Fitting a minibinder to an aromatic patch with a polar rim

Exposed aromatic rings offer a binder something greasy to cover, but covering them can also strip water from the polar groups nearby, which then need new partners. That is the problem posed by this DUF952 domain-containing protein from Leptolyngbyaceae, where tryptophan, phenylalanine and tyrosine sit among serines and acidic side chains. The structures and binding changes described here all come from computation, with nothing measured at the bench.

The target sequence: MDVILHITSRSHWQHAQQASAYCADSLDSEGFIHCSTPNQVVWVANTFYQGQSGLVLLCIAPSQVQPELRYDEIETGERFPHIYGPLNLDAVIQVLEFEPDTAGRFVLPGAIAFSRVQTFKLISSRS

The starting binder, 64 residues long: QSAAEEETMRRAFAMGYGLGELSVEQAEKVLARFEKMAEGNPELQRKVEERKRKVEERKRREAQ

The predicted pose of the binder on its target:
Amino acid sequence: MDVILHITSRSHWQHAQQASAYCADSLDSEGFIHCSTPNQVVWVANTFYQGQSGLVLLCIAPSQVQPELRYDEIETGERFPHIYGPLNLDAVIQVLEFEPDTAGRFVLPGAIAFSRVQTFKLISSRS
Amino acid sequence: QSAAEEETMRRAFAMGYGLGELSVEQAEKVLARFEKMAEGNPELQRKVEERKRKVEERKRREAQ
């Protein structure tokens, strides 16, 4: 299963749970919610969110997203997932605490790294 | 190194990432990095300046 990821504050996510949908601020200003693949999210976090605490990582099942989901190509040729509407909460299959280390840097949470390691079963023999 | 930083910021700018989700302070830090990336590129400098104006306007509203 290919998950897509969204960085937001714990308080914003808590409000969305009461509202029955998650609306990122970019939805109003840009028309879509910015998401990342697991290969993109750490770079996004370290580029834009360095040192920020109180963040969570929304793990989203693409097949469960009700609004239009596009993988939009940017000028570098790279594709990023964008959700063009309010995110239905049942598409969020896991919510992870996403805290920087003491140097303000983020790493991919183990829960997501273990899911990807299941595709590369030989990696577990290195411990 | 500055070449790696320039490439990082070109990728960040191409993403169109909404600076509105960041605090004003964080958005200003990102804008300063975009300004360095855009040196020598007048078209890119104009685009960065437009984003800078939006952040400055938000900053004034939040100070009221």
């Amino acid at each position: 299963m290919d998950v897509i990821l969204h960085i937001t504050s714990r308080s914003h996510w808590q409000h969305a749970q009461q509202a029955s949908a998650y609306c990122a601020d970019s939805l109003d200003s840009e028309g879509f919610i910015h998401c990342s693949t697991p290969n993109q999210v750490v770079w996004v976090a370290n580029t834009f969110y360095q040192g920020q605490s109180g963040l969570v990582l929304l793990c989203i099942a693409p097949s469960q997203v009700q609004p239009e989901l596009r993988y939009d190509e940017i000028e570098t040729g790279e594709r990023f997932p964008h959700i063009y509407g309010p995110l239905n909460l049942d598409a969020v299959i896991q919510v992870l605490e996403f805290e920087p280390d003491t140097a303000g840097r983020f790493v991919l949470p183990g829960a997501i790294a273990f899911s990807r390691v299941q595709t590369f079963k030989l990696i577990s023999s290195r411990s | 190194q500055s070449a790696a930083e320039e490439e990082t910021m070109r990728r960040a700018f191409a993403m169109g990432y909404g600076l509105g989700e960041l605090s004003v302070e964080q958005a200003e830090k990102v804008l300063a990095r975009f300004e360095k990336m855009a040196e020598g590129n007048p078209e890119l400098q104009r685009k960065v300046e437009e984003r800078k104006r939006k952040v400055e306007e938000r900053k004034r509203r939040e100070a009221q």

The binder's first helix lies against target W43, V44, F48, I74 and F80. A loop then passes target S26, E30, H34 and Y49, and the second helix returns beside target T47, F48 and Q50. Each mutant is made from the best design so far, the current lead, and compared with it. Mutations always refer to the binder.

The first mutant combines R11W, G18H and R33S. Binder R11 rests on target W43 and forms a salt bridge with E78, the G18 backbone hydrogen-bonds to target E30 and H34, and R33 bonds to the backbone of target T47. Predicted affinity decreases sharply, and no reliable binding pose emerges. Losing the arginines or crowding the loop could each be responsible.

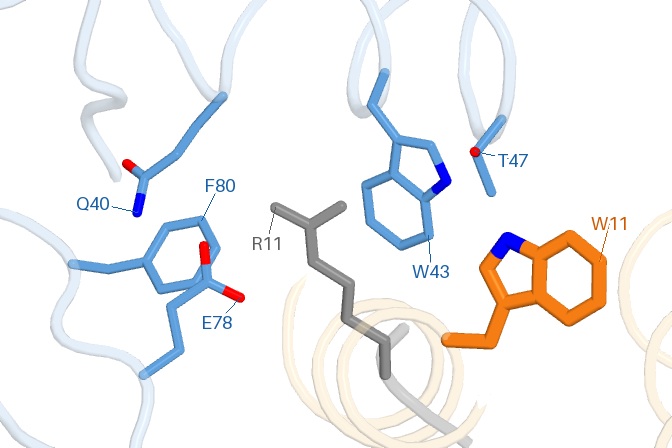
R11W near target W43, E78 and F80, with the old side chain in gray, the new one in orange and target residues in blue. In every panel, a dashed line is a polar contact in that particular model; the text goes by what most predictions agree on, which may be fewer bonds.

Next come E21F, L22Y and R33V. Binder E21 hydrogen-bonds to target S26, L22 lies against target F48 and Y49, and R33 reaches the target T47 backbone. The result is a large decrease in predicted affinity, with the binder's placement uncertain. Neither phenylalanine nor valine can supply the old side-chain hydrogen bonds, which may be part of the cost.

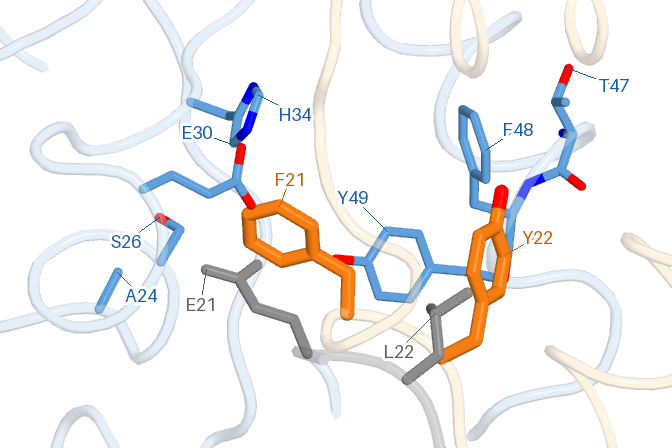
E21F and L22Y, overlaid on the earlier pose, with target S26, F48 and Y49.

R11Q and E21K alter the residues that pair with target E78 and S26. Predicted affinity decreases steeply, leaving no trustworthy pose. Both replacements are polar, but glutamine cannot form a salt bridge and lysine cannot accept a hydrogen bond, so polarity alone may not be enough.

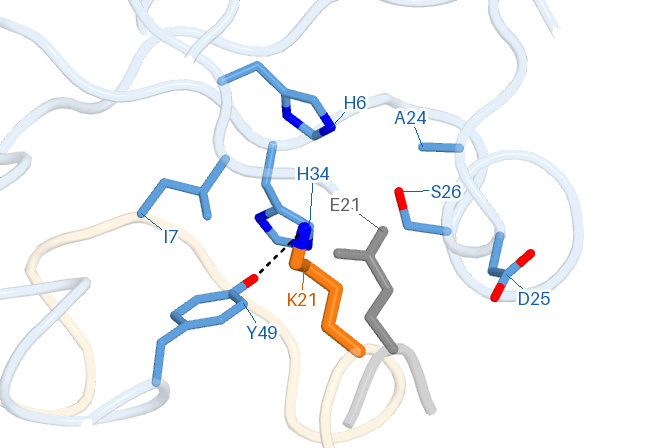
E21K beside target D25, S26 and H34.

L22Y is now tried alone, replacing the leucine that touches target F48 and Y49. Predicted affinity decreases. The tyrosine finds no lasting contact, while binder Y17 loses its hold on target Y49 and M15 leaves target V44. A bulkier, more polar side chain seems to fit poorly here and to disturb its neighbors.

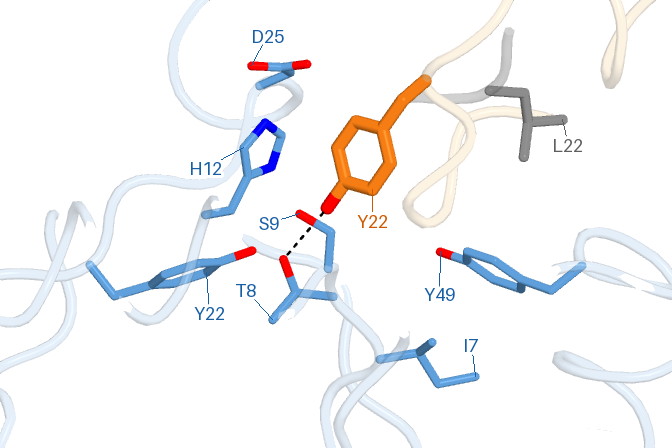
L22Y with target I7, D25 and Y49.

R11S and E21L put a small polar residue in place of the partner of target W43 and E78, and a hydrophobic one in place of the partner of target S26. A large decrease in predicted affinity follows, without a credible pose. Serine is probably too short to reach the acid, and leucine has no polar tip, though their effects cannot be separated.

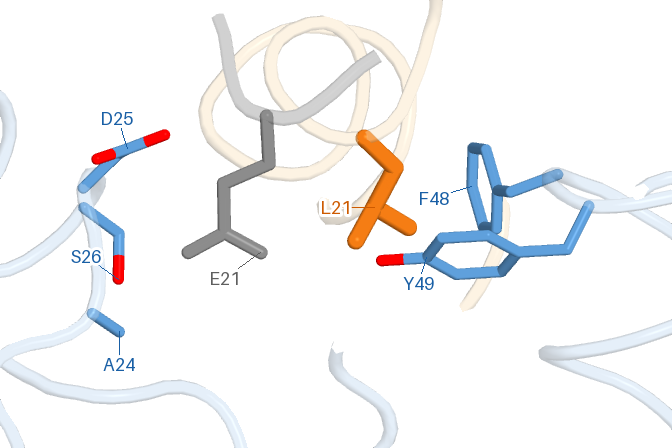
E21L, overlaid on the earlier pose, near target D25 and S26.

E5D and T8I both fall in the first helix, where E5 has no steady partner and T8 touches target W43. Predicted affinity increases, and this mutant becomes the current lead. D5 stays clear of the target, while I8 keeps the tryptophan contact. Binder A14, Q26 and F34 pick up target E75, Q52 and T47 respectively, although M15 loses target V44. Swapping a hydroxyl for hydrocarbon plausibly suits the indole ring, but either mutation could contribute.

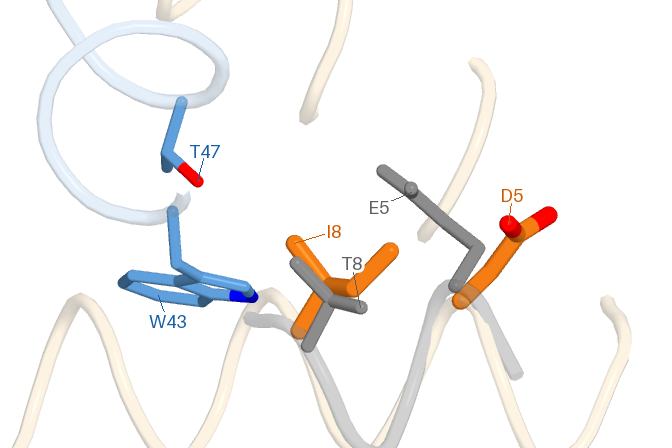
T8I and E5D, with target W43 and T47.

Y17F and F34L follow. Binder Y17 nestles among target H34, V44, F48 and Y49 and hydrogen-bonds to Y49, while F34 rests on target T47. Predicted affinity decreases substantially. F17 retains only target V44 and F48, and L34 no longer touches the target steadily. Packing thins in both places, so this pair cannot show which change matters more.

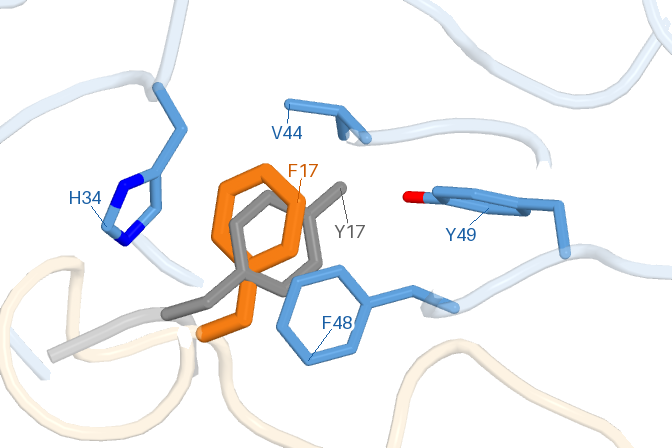
Y17F among target H34, V44, F48 and Y49.

Another mutant joins A12F, Y17I and E21Y. Binder A12 sits against target F48, Y17 occupies the pocket by target H34 and Y49, and E21 bonds to target S26 while touching H34. Predicted affinity decreases greatly, and the pose is unresolved. A ring may not fit where alanine did, but the loop also loses an aromatic residue and an acid.

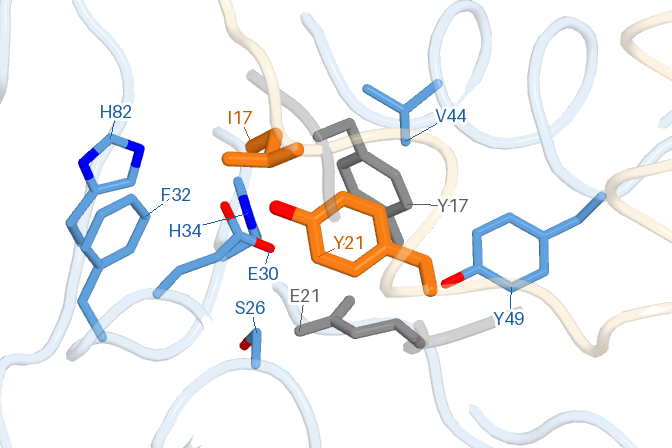
E21Y and Y17I, overlaid on the earlier pose, with target S26, H34, V44 and Y49.

Y17L, Q26F and R33Y change the same pocket residue along with the second helix. There, Q26 hydrogen-bonds to target Q50 and Q52, and R33 to target T47 and Q50. The decrease in predicted affinity is large, with no dependable pose. Rigid rings may be poor substitutes for flexible polar side chains along this edge, and leucine may fill the pocket badly.

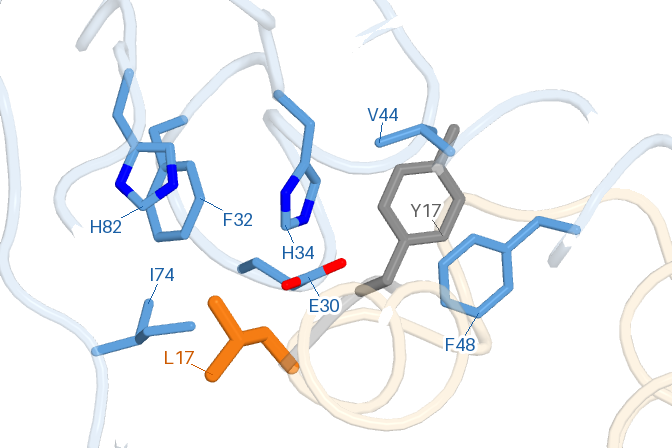
Y17L, overlaid on the earlier pose, near target H34, V44 and F48.

I8L and L22F keep both positions hydrophobic, the first against target W43 and the second against target F48 and Y49. Predicted affinity decreases. Both new residues keep those partners, and only the contact of binder A14 with target E75 disappears. The contacts explain little here, though side-chain shape may matter.

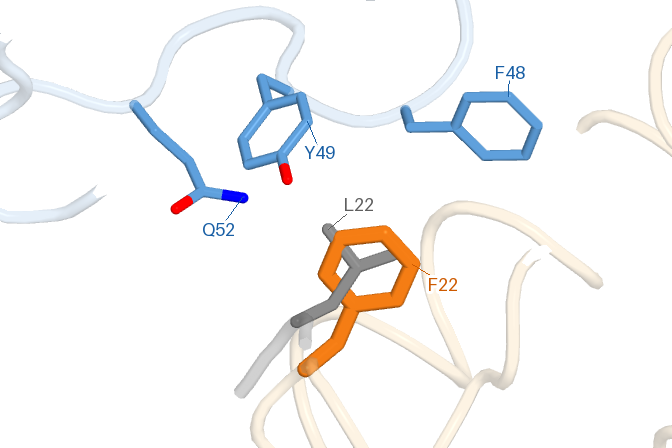
L22F beside target F48, Y49 and Q52.

L22V and R33N shorten the leucine on target F48 and Y49 and the arginine bonded to target T47 and Q50. This pair decreases predicted affinity. V22 reaches only target Y49, and N33 has no stable partner. Binder G18 also loses its bond to target E30, although Q26 gains one to the target F48 backbone. Insufficient reach is a likely explanation.

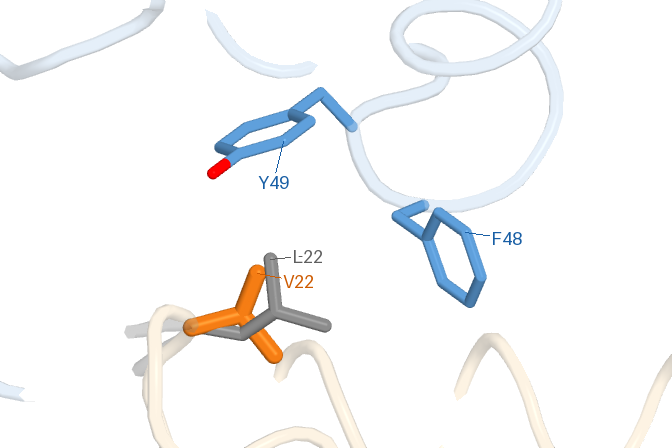
L22V with target F48 and Y49.

R11Y, on its own, replaces the arginine that lies on target W43 and pairs with E78. Predicted affinity decreases sharply. Yet the tyrosine touches target W43, I74, T76, E78 and F80, and even hydrogen-bonds to E78. Broader contact apparently cannot make up for the positive charge, which suits both a carboxylate and the face of a tryptophan.

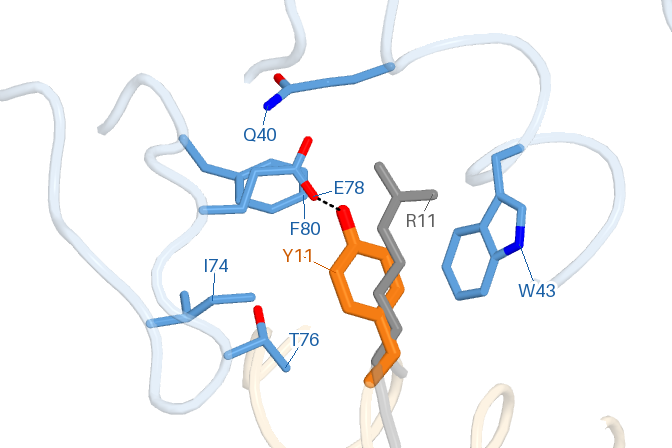
R11Y among target W43, I74, T76, E78 and F80.

M15E, E21Y and F34L span the interface. Binder M15 lies among target W43, F48 and F80, E21 bonds to target S26, and F34 touches target T47. Predicted affinity shows a large decrease, and the binder has no convincing placement. Burying a carboxylate among aromatic rings should be costly, but the other mutations also appeared in poorly scoring mutants.

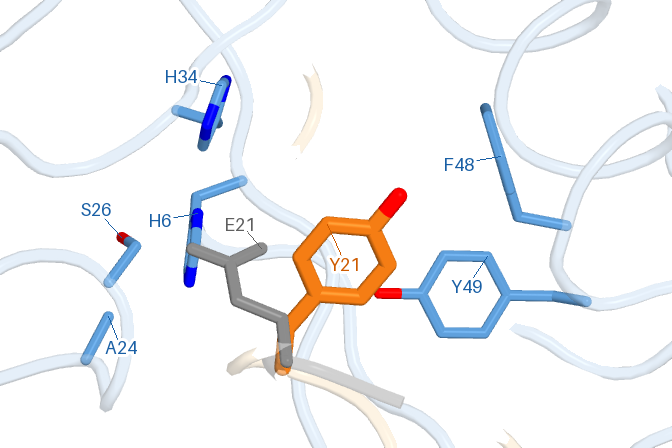
E21Y near target S26, H34 and Y49.

I8F and Y17P change the isoleucine on target W43 and the tyrosine surrounded by target H34, V44, F48 and Y49. Predicted affinity decreases by a wide margin. F8 keeps target W43 and adds T47, whereas P17 holds only target F48 and Y49. Proline probably underfills the pocket and constrains the loop, though I8F may share the blame.

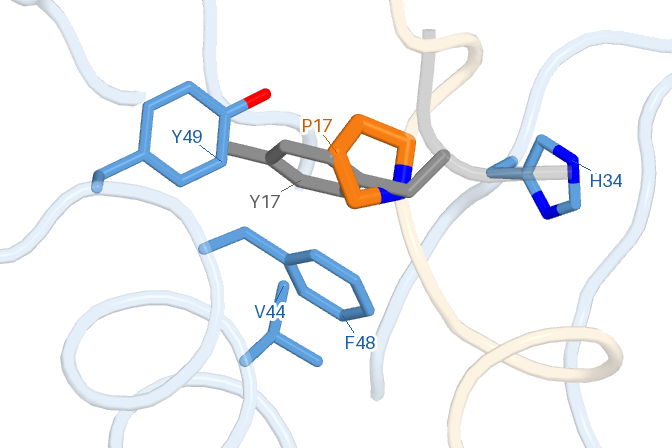
Y17P, with the earlier binder overlaid on the new pose, among target H34, V44, F48 and Y49.

V30A trims a second-helix residue that leans on target F48. Predicted affinity decreases. Alanine only grazes the ring, and binder G18 loses its bond to target E30, despite new contacts from M15, G20 and Q26. Valine's extra methyl groups appear to be useful cover for target F48.

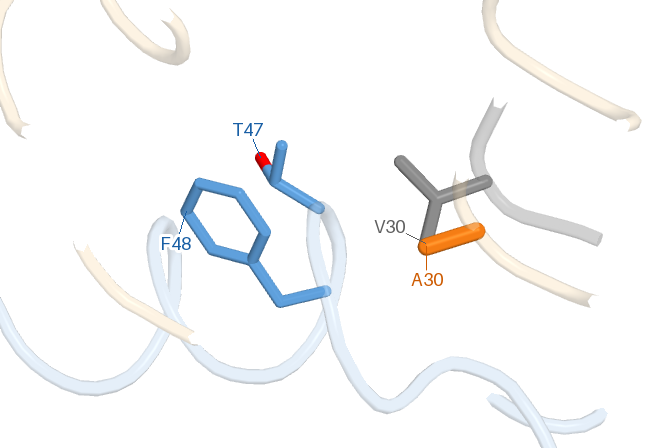
V30A beside target T47 and F48.

G20S adds a side chain to a loop glycine that only brushes target D25. Predicted affinity increases, making this the current lead. S20 hydrogen-bonds to target S29, and binder Q26 gains a bond to the target F48 backbone, while A14 leaves target E75. A small hydroxyl seems well matched to this polar rim, and serine may also steady the loop.

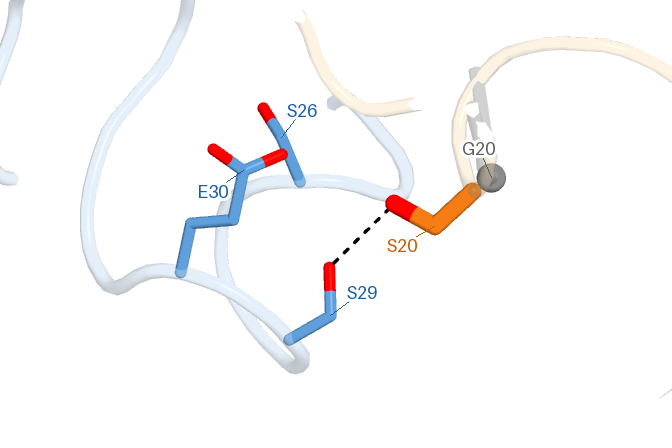
G20S with target S26, S29 and E30.

Y17F returns, this time with Q26H. In the current lead, Y17 fills its pocket and bonds to target Y49, and Q26 bonds to the target F48 backbone. Predicted affinity is essentially unchanged, so neither mutation is kept. F17 packs against target H34, F48 and Y49, H26 rests on target Q52, and binder R33 gains a bond to target Q50. The tyrosine hydroxyl looks dispensable here. That casts suspicion on F34L in the earlier pairing, although the lead has since changed.

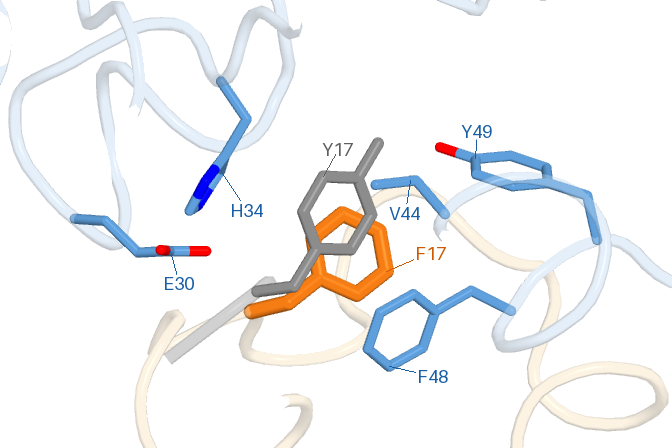
Y17F near target E30, H34, F48 and Y49.

M9L, Y17F and K36R combine the same change to the tyrosine bonded to target Y49 with changes at positions lacking steady target contacts. Predicted affinity increases, and the mutant takes over as the current lead. F17 again touches target H34, F48 and Y49, while L9 and R36 stay off the interface. Binder F34 gains target F48 as L22 loses it. The contacts do not clearly explain the gain, which might partly reflect steadier helices.

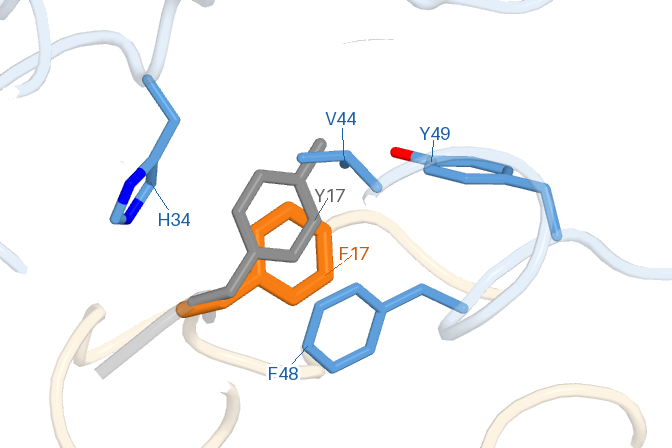
Y17F with target H34, V44, F48 and Y49.

This design is the best overall. It carries E5D, T8I, M9L, Y17F, G20S and K36R, with a confidently modelled interface and a predicted affinity far above that of the start.

The final sequence: QSAADEEILRRAFAMGFGLSELSVEQAEKVLARFERMAEGNPELQRKVEERKRKVEERKRREAQ

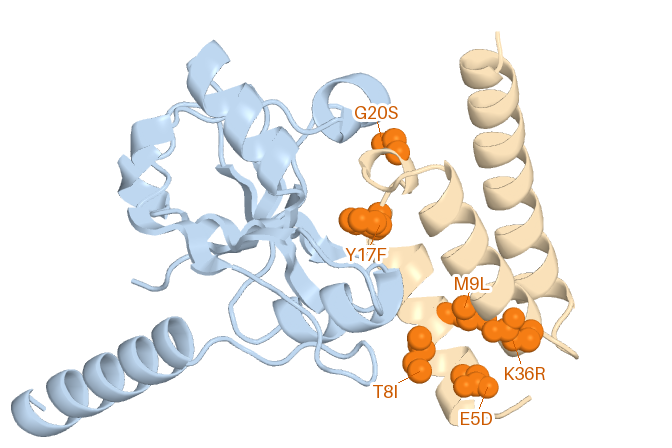
The final complex, with the target in pale blue, the binder in pale orange and the changed side chains as orange spheres.

The predictions favor a binder that covers the aromatic patch with well-fitted hydrophobic side chains. That means isoleucine at position 8 on target W43, methionine at 15 among target W43, V44, F48 and F80, and phenylalanine or tyrosine at 17 beside target H34 and Y49. Leucine at 22 serves target Y49, while A12, L19, V30 and F34 surround target F48.

Around that patch, they favor specific polar partners: arginine at 11 for target E78, serine at 20 for target S29, and the G18 backbone for target E30. Glutamate at 21 for target S26 and arginine at 33 for the target T47 backbone also look worth keeping, though they were only changed in combinations. The predictions argue against trading the charge at 11 for a ring, putting tyrosine at 22 or shrinking the valine at 30. With less certainty, they also discourage a non-aromatic residue at 17 or 34 and an acid at 15.